# Minibinder variants against cobalt-precorrin 5A hydrolase/precorrin-3B C17-methyltransferase

The target was cobalt-precorrin 5A hydrolase/precorrin-3B C17-methyltransferase from Phyllobacterium, possibly a single domain of it.

Target sequence: MTSRGYALGLGCERGCAPEEVSALARKVLEQAGIAAKDLKGVYSIDQRAGEPAIVLAAHGLGLRLECFGAQLLEEQTPRLLNPSERVFALMGCHGVAEAAALVGAGPDSILLVGKTKSAHATAALAVKN

Starting binder sequence: SRERAAEAAVLLEALENSARLIIRKAEEVIRTGSERERRELRILLEQFVEDVKFYRRHFLGEN

The two are predicted to dock like this:
Amino acid sequence: MTSRGYALGLGCERGCAPEEVSALARKVLEQAGIAAKDLKGVYSIDQRAGEPAIVLAAHGLGLRLECFGAQLLEEQTPRLLNPSERVFALMGCHGVAEAAALVGAGPDSILLVGKTKSAHATAALAVKN
Amino acid sequence: SRERAAEAAVLLEALENSARLIIRKAEEVIRTGSERERRELRILLEQFVEDVKFYRRHFLGEN
């Protein structure tokens, strides 16, 4: 089995429980049939770079969190499956989880799992094309 | 425990990285005077406050 460069994107409300984000991440990986070892990384937005729920979810997968600025994530908007005006108003980009996954996977990446939601968190999965 | 120490180290590194982002953004605000950069700095600062509240609870058992 070769590493395909899968990228997991995560977003959450401030103060989200770490267990919620971890469970959502595992759900998305299971849905895609992907093991944590196949991930090149876990990605999010700069505004959540210190958010314990996302940091610990990445750590639990054996990875470090890498974050991107809202402007770079907004550039991905034409490629999002689930753009949101509410997210844009709050965060400055039309999607966090999907866009972070796409940037993390690379410029010619595609979404494998679109935005999946829990009560306070989102996750998405992208793969290098 | 060893597991809790490892988690604490990861959390502290993440907090440090957030602080560095804030400093870098503040330098951009000073250099440019940009309203966009000021708005972005405000958001980073608001997040940092919430992170500190969690860390107080996690390390000190305080709310």

All structures and effects were computed rather than measured, with each effect judged by comparing predicted interfaces.

## Trial 1: L to M at position 11, L to Y at position 44, E to Q at position 50

Together, these changes increased predicted affinity over the starting design. On the binder's first helix, L11 had rested against target P52 and L56, whereas M11 reached only P52. On the second helix, L44 had covered target D46 and Q47, and Y44 kept only the latter. Binder position 50 grazed target R14 both before and after losing its charge.

The binder also shifted: its V10 gained target L56, while its S18 lost a hydrogen bond to the backbone of target G50. These contacts did not clearly explain the gain. The variant became the parent, the design on which further changes were made.

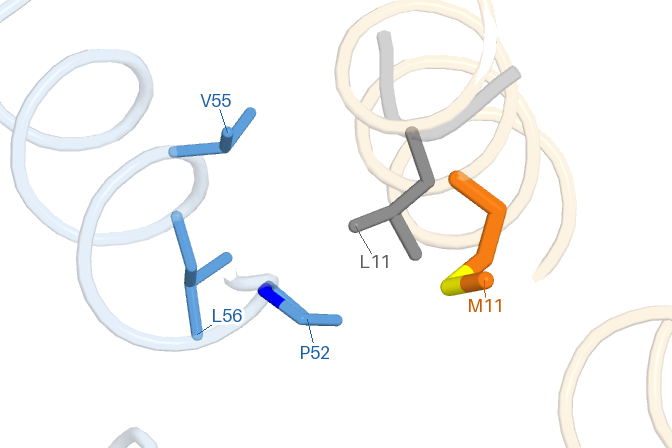
L to M at position 11, with the old side chain in gray, the new one in orange, and target P52, V55 and L56 in blue. Here and below, any dashes link polar atoms that lie close in one sampled model; the description keeps to bonds found in a majority of the models.

## Trial 2: Y to L at position 44

Restoring leucine alone was predicted to destabilize the complex. Binder Y44 had lain against Q47 in a target loop, and the variant could not be placed with confidence. The larger aromatic side chain may have helped support this parent's shifted pose, and it was kept.

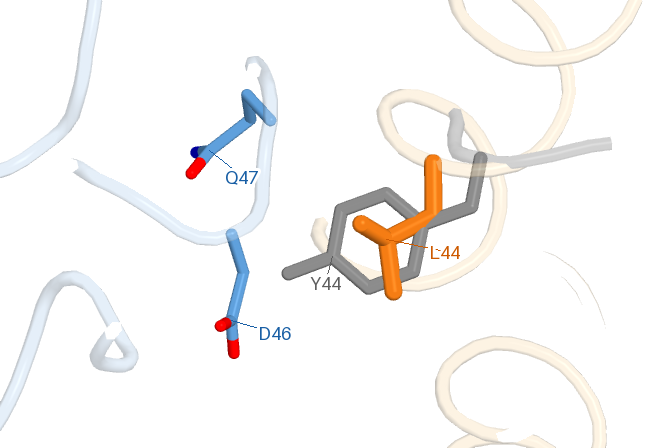
Y to L at position 44, beside target D46 and Q47.

## Trial 3: E to D at position 13, Q to N at position 47, Q to E at position 50

Predicted affinity stayed about the same. Binder E13 had touched target V55 and formed a salt bridge with target R64, but the shorter D13 had no stable partner. Binder N47 kept the glutamine's contact with target R14 and its hydrogen bond to the backbone of target Q47, and added a hydrogen bond to R14. Binder position 50 still only brushed that arginine. The pose moved, and gains and losses may have cancelled. The parent was retained.

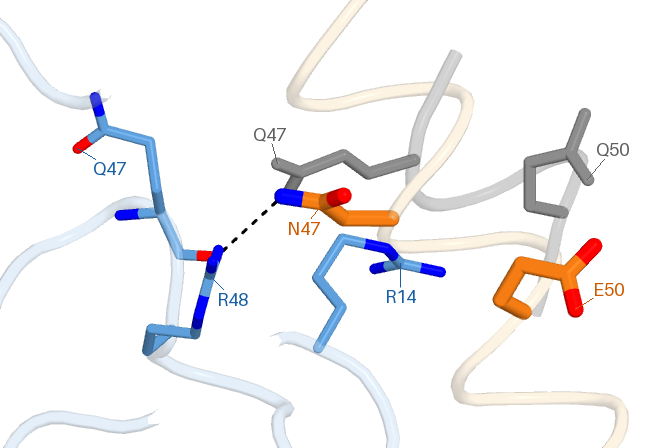
Q to N at position 47 and Q to E at position 50, with target R14, Q47 and R48.

## Trial 4: E to I at position 13, A to I at position 14, Q to Y at position 47

This variant was expected to be a much weaker binder. In the parent, E13 paired with target R64, the small A14 sat against target G50, and binder Q47 bonded to the target backbone. No reliable pose emerged for the variant. Loss of the charge pair and crowding by larger side chains were both plausible causes.

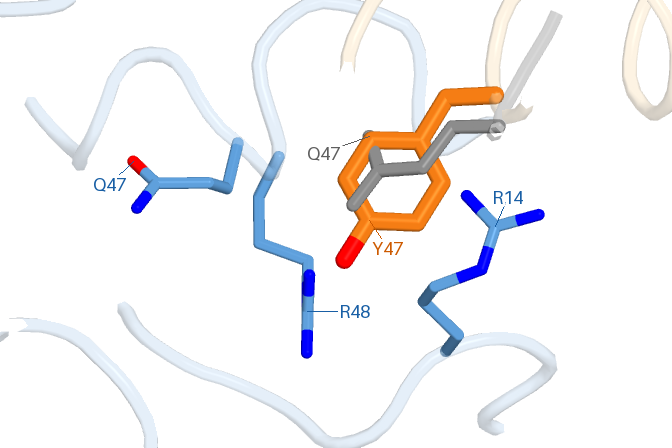
Q to Y at position 47, overlaid on the parent's pose, with target R14, Q47 and R48.

## Trial 5: N to D at position 17, L to Y at position 21, R to Q at position 36

Predicted affinity decreased. Binder N17 had hydrogen-bonded to the backbone of target A49, binder L21 had leaned on target D46, and binder R36 had hydrogen-bonded to target Q71. The variant's placement was uncertain, and any of these contacts could have been disturbed.

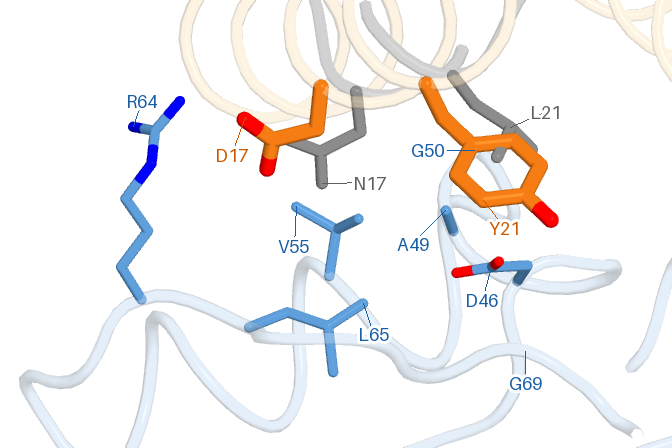
N to D at position 17 and L to Y at position 21, overlaid on the parent's pose near target D46, A49, G50 and R64.

## Trial 6: Y to I at position 55

Isoleucine at this second-helix position was predicted to be very harmful. Binder Y55 had only skimmed target G50, so direct contact did not account for the size of the effect, and the variant gave no dependable pose to inspect. Perhaps the ring supported the binder's own helix packing in a way that a smaller, branched side chain could not.

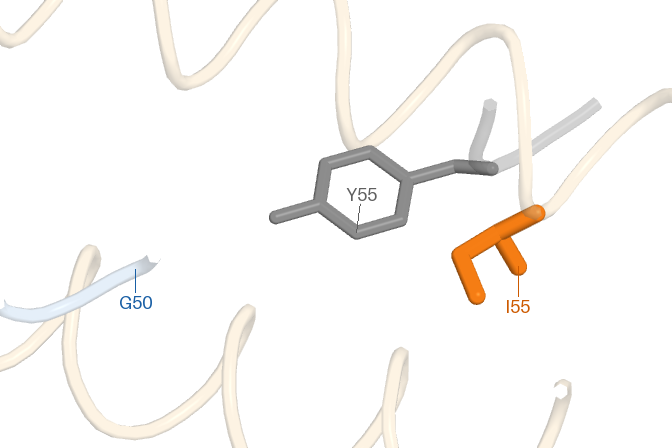
Y to I at position 55, near target G50.

## Trial 7: Q to E at position 47

With glutamate here, the design was predicted to bind more weakly. Binder Q47 had lain along target R14 and hydrogen-bonded to the backbone of target Q47, while the contacts of E47 could not be established. Glutamate has nearly the same shape but lacks the amide's hydrogen bond donor. That donor may have mattered more than a negative charge beside the arginine.

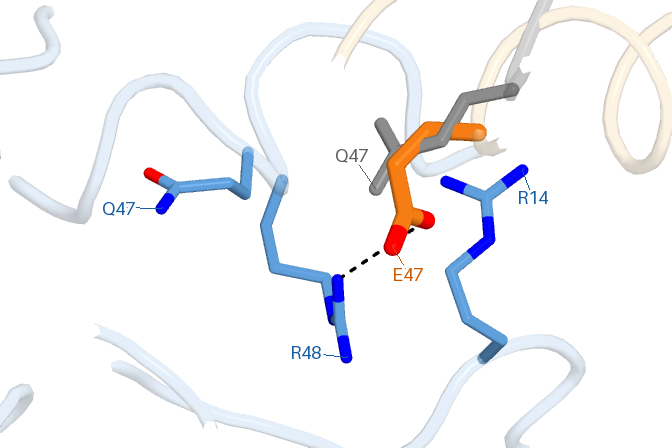
Q to E at position 47, with target R14, Q47 and R48.

## Trial 8: M to D at position 11, Q to M at position 47, F to V at position 54

These changes were predicted to destabilize the complex severely. Binder M11 and F54, one from each helix, had both pressed on target P52. A charged residue and a smaller one probably covered this nonpolar ring poorly, and methionine at binder position 47 could not replace the amide's hydrogen bond. Without a trustworthy pose, these explanations remained tentative.

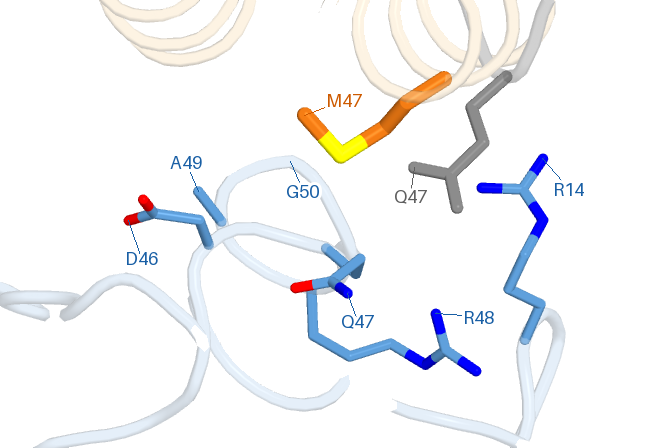
Q to M at position 47, overlaid on the parent's pose, with target R14 and the loop from D46 to G50.

## Trial 9: N to D at position 17

On its own, this change sharply decreased predicted affinity. Binder N17 had sat against target A49 and hydrogen-bonded to its backbone, and the D17 variant had no well-defined placement. Aspartate probably removed a donor while bringing an unpaired charge close to the loop. The same change had accompanied a smaller loss in trial 5, a difference the contacts did not explain.

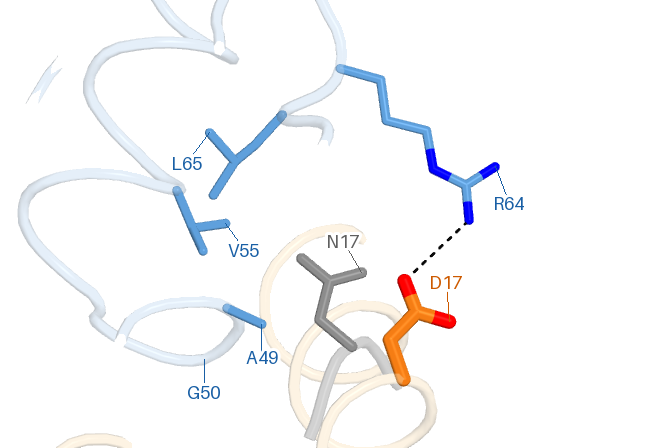
N to D at position 17, with target A49, G50, V55, R64 and L65.

## Trial 10: A to V at position 14, E to I at position 16, L to Y at position 21

The result was expected to be a weaker binder. Along the parent's first helix, A14 had met target G50, E16 had formed a salt bridge with target R64, and L21 had touched target D46. The new contacts were uncertain. Isoleucine could not keep the salt bridge, and the extra bulk at the other two positions may have fitted the target loop poorly.

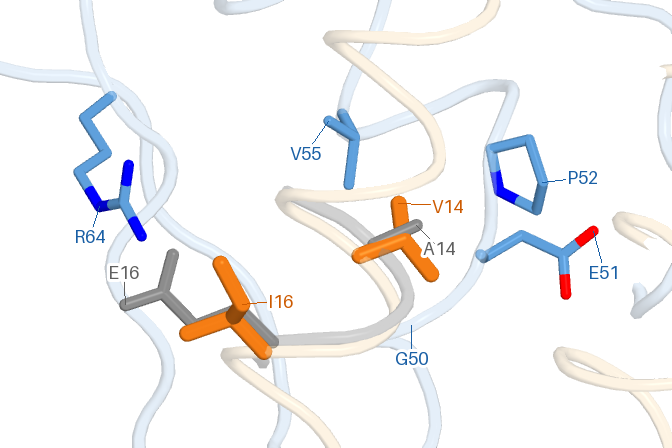
A to V at position 14 and E to I at position 16, overlaid on the parent's pose near target G50, V55 and R64.

## Trial 11: V to A at position 10, A to G at position 14, S to Y at position 18

A large decrease in predicted affinity followed. Binder V10 had spanned V55, L56 and H59 on a target helix, while binder A14 and, more faintly, S18 met target G50. The variant could not be positioned reliably. The smaller residues likely gave up nonpolar packing, glycine may have loosened the helix, and tyrosine may have been too large beside the loop.

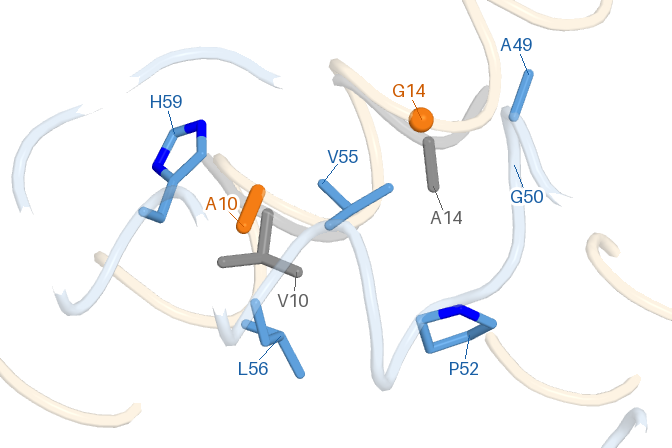
V to A at position 10 and A to G at position 14, near target G50, V55, L56 and H59.

## Trial 12: E to A at position 16, D to E at position 51, F to M at position 54

This design was predicted to bind far more weakly. Binder E16 and D51 had made salt bridges with target R64 and R14, respectively, and binder F54 had rested on target P52. Removing one acid, lengthening the other or trading a rigid ring for a flexible chain could each have contributed. No credible pose was available to distinguish them.

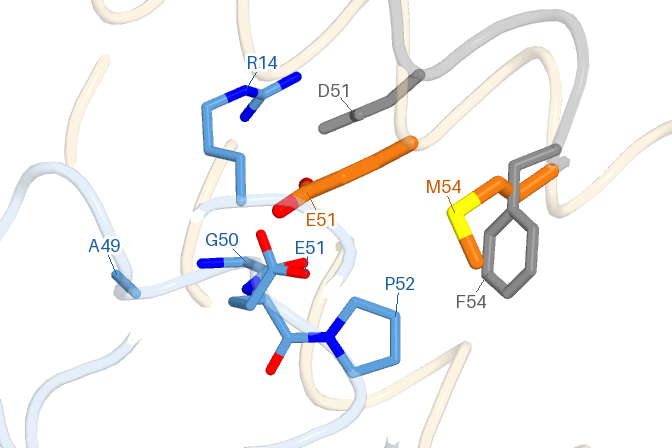
F to M at position 54 and D to E at position 51, overlaid on the parent's pose near target R14, E51 and P52.

## Trial 13: Q to Y at position 47

Tyrosine alone was predicted to be very harmful. The binder's glutamine had fitted beside target R14 while bonding to the backbone of target Q47. The variant's pose was unresolved, but a bulky ring probably could not reproduce that geometry. This change was thus sufficient for a large loss like that of trial 4, although the isoleucines there may also have been unfavorable.

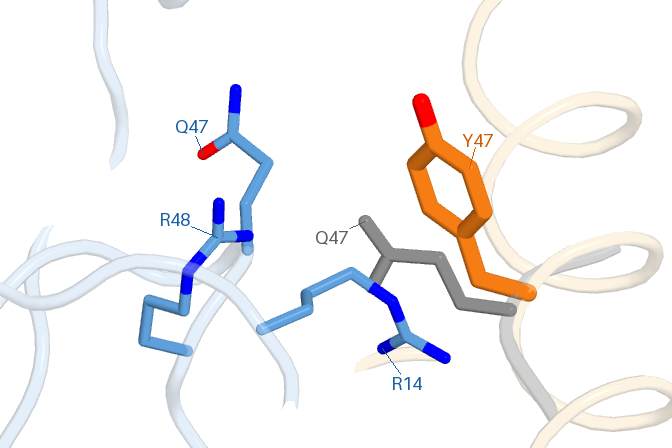
Q to Y at position 47, overlaid on the parent's pose beside target R14, Q47 and R48.

## Trial 14: L to I at position 21, Y to L at position 44, F to W at position 54

The combination was predicted to stabilize the complex greatly. Binder W54 kept the phenylalanine's contact with target P52 and extended to target L56. Binder L44 met target D46 as well as target Q47, and binder I21 touched D46 as leucine had. The pose shifted so that target V55 and L56 lay against binder M11 instead of V10, and binder E7 regained target L56.

Fuller coverage of the target's nonpolar helix face was a plausible cause, though no change could take sole credit. Leucine at position 44 had been unfavorable alone in trial 2, so its effect may have depended on its neighbors. This variant became the parent.

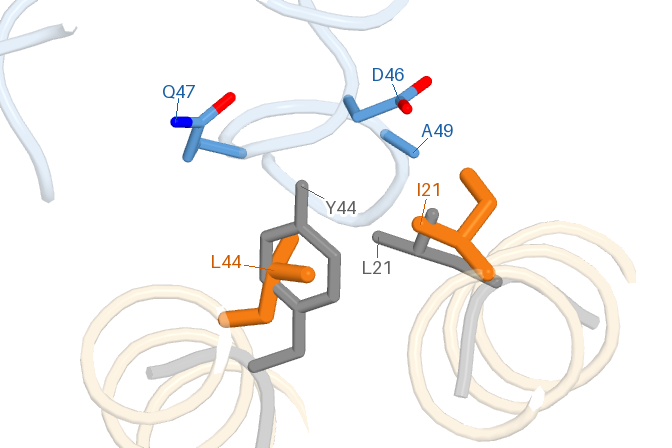
Y to L at position 44 and L to I at position 21, with target D46, Q47 and A49.

## Trial 15: E to N at position 13, R to N at position 39, Q to I at position 47

Predicted affinity decreased steeply. In the new parent, E13 paired with target R64, and binder Q47 hydrogen-bonded to target R14, R48 and E51. Binder R39 had no lasting contact with the target. The variant lacked a convincing pose, but the loss of polar interactions at positions 13 and 47 seemed the likeliest cause.

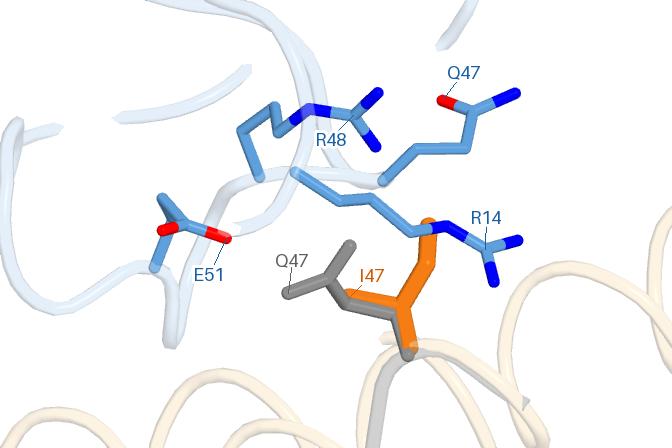
Q to I at position 47, overlaid on the parent's pose, with target R14, Q47, R48 and E51.

## Trial 16: E to L at position 7, M to R at position 11, N to L at position 17

These changes were expected to give a much weaker binder. Binder E7 had touched target L56, binder M11 had nestled among target P52, V55 and L56, and binder N17 had lightly met target A49. The new arrangement was uncertain. Placing a charged arginine against that nonpolar patch was probably costly, though the other changes could not be excluded.

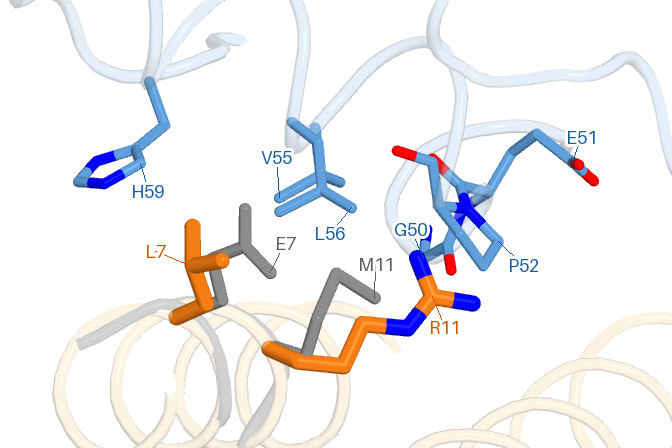
M to R at position 11 and E to L at position 7, overlaid on the parent's pose near target P52, V55 and L56.

## Trial 17: E to L at position 13, I to R at position 43, L to S at position 44

The variant was predicted to bind much more weakly. Binder E13 had supplied a salt bridge to target R64, while binder I43 and L44 lay against target Q47, with L44 also reaching target D46. No pose could be assigned with confidence. The changes plausibly weakened the hold of both helices, removing a charge pair from the first and nonpolar packing from the second.

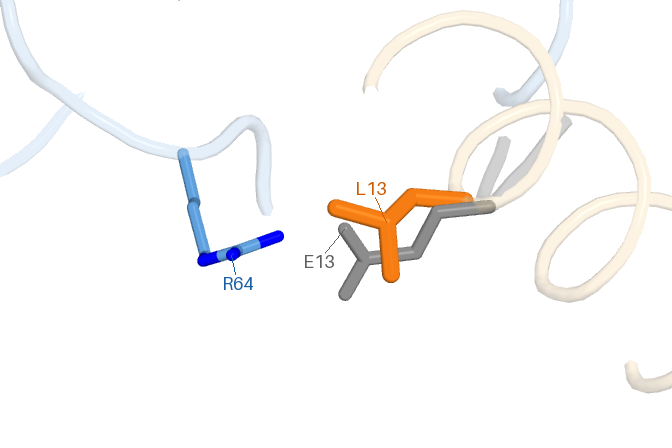
E to L at position 13, overlaid on the parent's pose, with target R64.

## Trial 18: Q to N at position 47

With the shorter amide, the design was predicted to bind more tightly. Binder Q47 had hydrogen-bonded to target R14, R48 and E51. N47 gave up the latter two partners but still lay against R14, bonding to it through both side chain and backbone, and also bonded to the backbone of target Q47. Asparagine may have suited the spacing here better. In trial 3, its benefit could have been masked by the accompanying changes or the different parent. The change was kept.

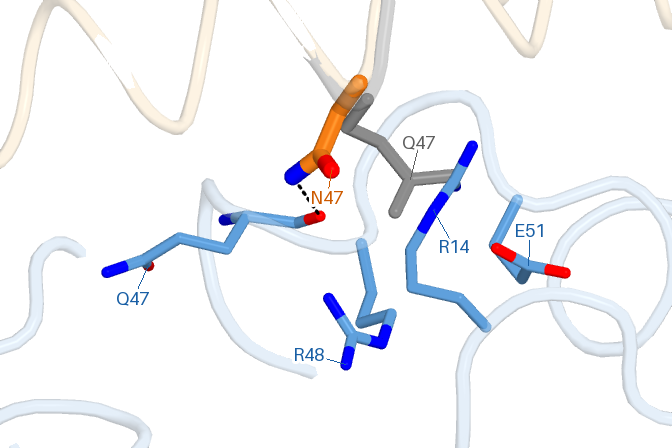
Q to N at position 47, with target R14, Q47, R48 and E51.

## The best design and what the predictions favored

The trial 18 variant was the best overall and was expected to be a far stronger binder than the starting design. It carried L to M at position 11, L to I at position 21, Q to N at position 47, E to Q at position 50 and F to W at position 54.

Final binder sequence: SRERAAEAAVMLEALENSARIIIRKAEEVIRTGSERERRELRILLENFVQDVKWYRRHFLGEN

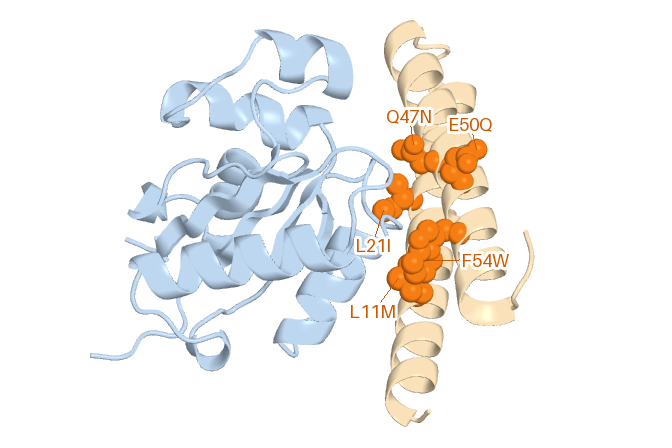
The whole final complex, with the target in pale blue, the binder in pale orange and the side chains that differ from the start as orange spheres.

The predictions favored nonpolar cover for target P52, V55 and L56, supplied by binder M11 and W54, with binder E7 and V10 alongside on target L56 and H59. They also favored a design with small residues at binder positions 14 and 18, facing target V55 and G50, and aliphatic residues at 21, 43 and 44 against target D46 and Q47. On the polar side, binder position 47 did best as a neutral amide, preferably asparagine, linking target R14 to the neighboring loop's backbone. Acids at binder positions 13 and 51 paired with target R64 and R14.

The clearest changes to avoid, each predicted to be harmful alone, were glutamate or tyrosine at binder position 47, aspartate at 17 and isoleucine at 55. Charge at 11, bulk at 14 or 18, polar residues at 43 and 44, and removal of the acids at 13 or 16 also appeared unfavorable, but were tested only alongside other changes.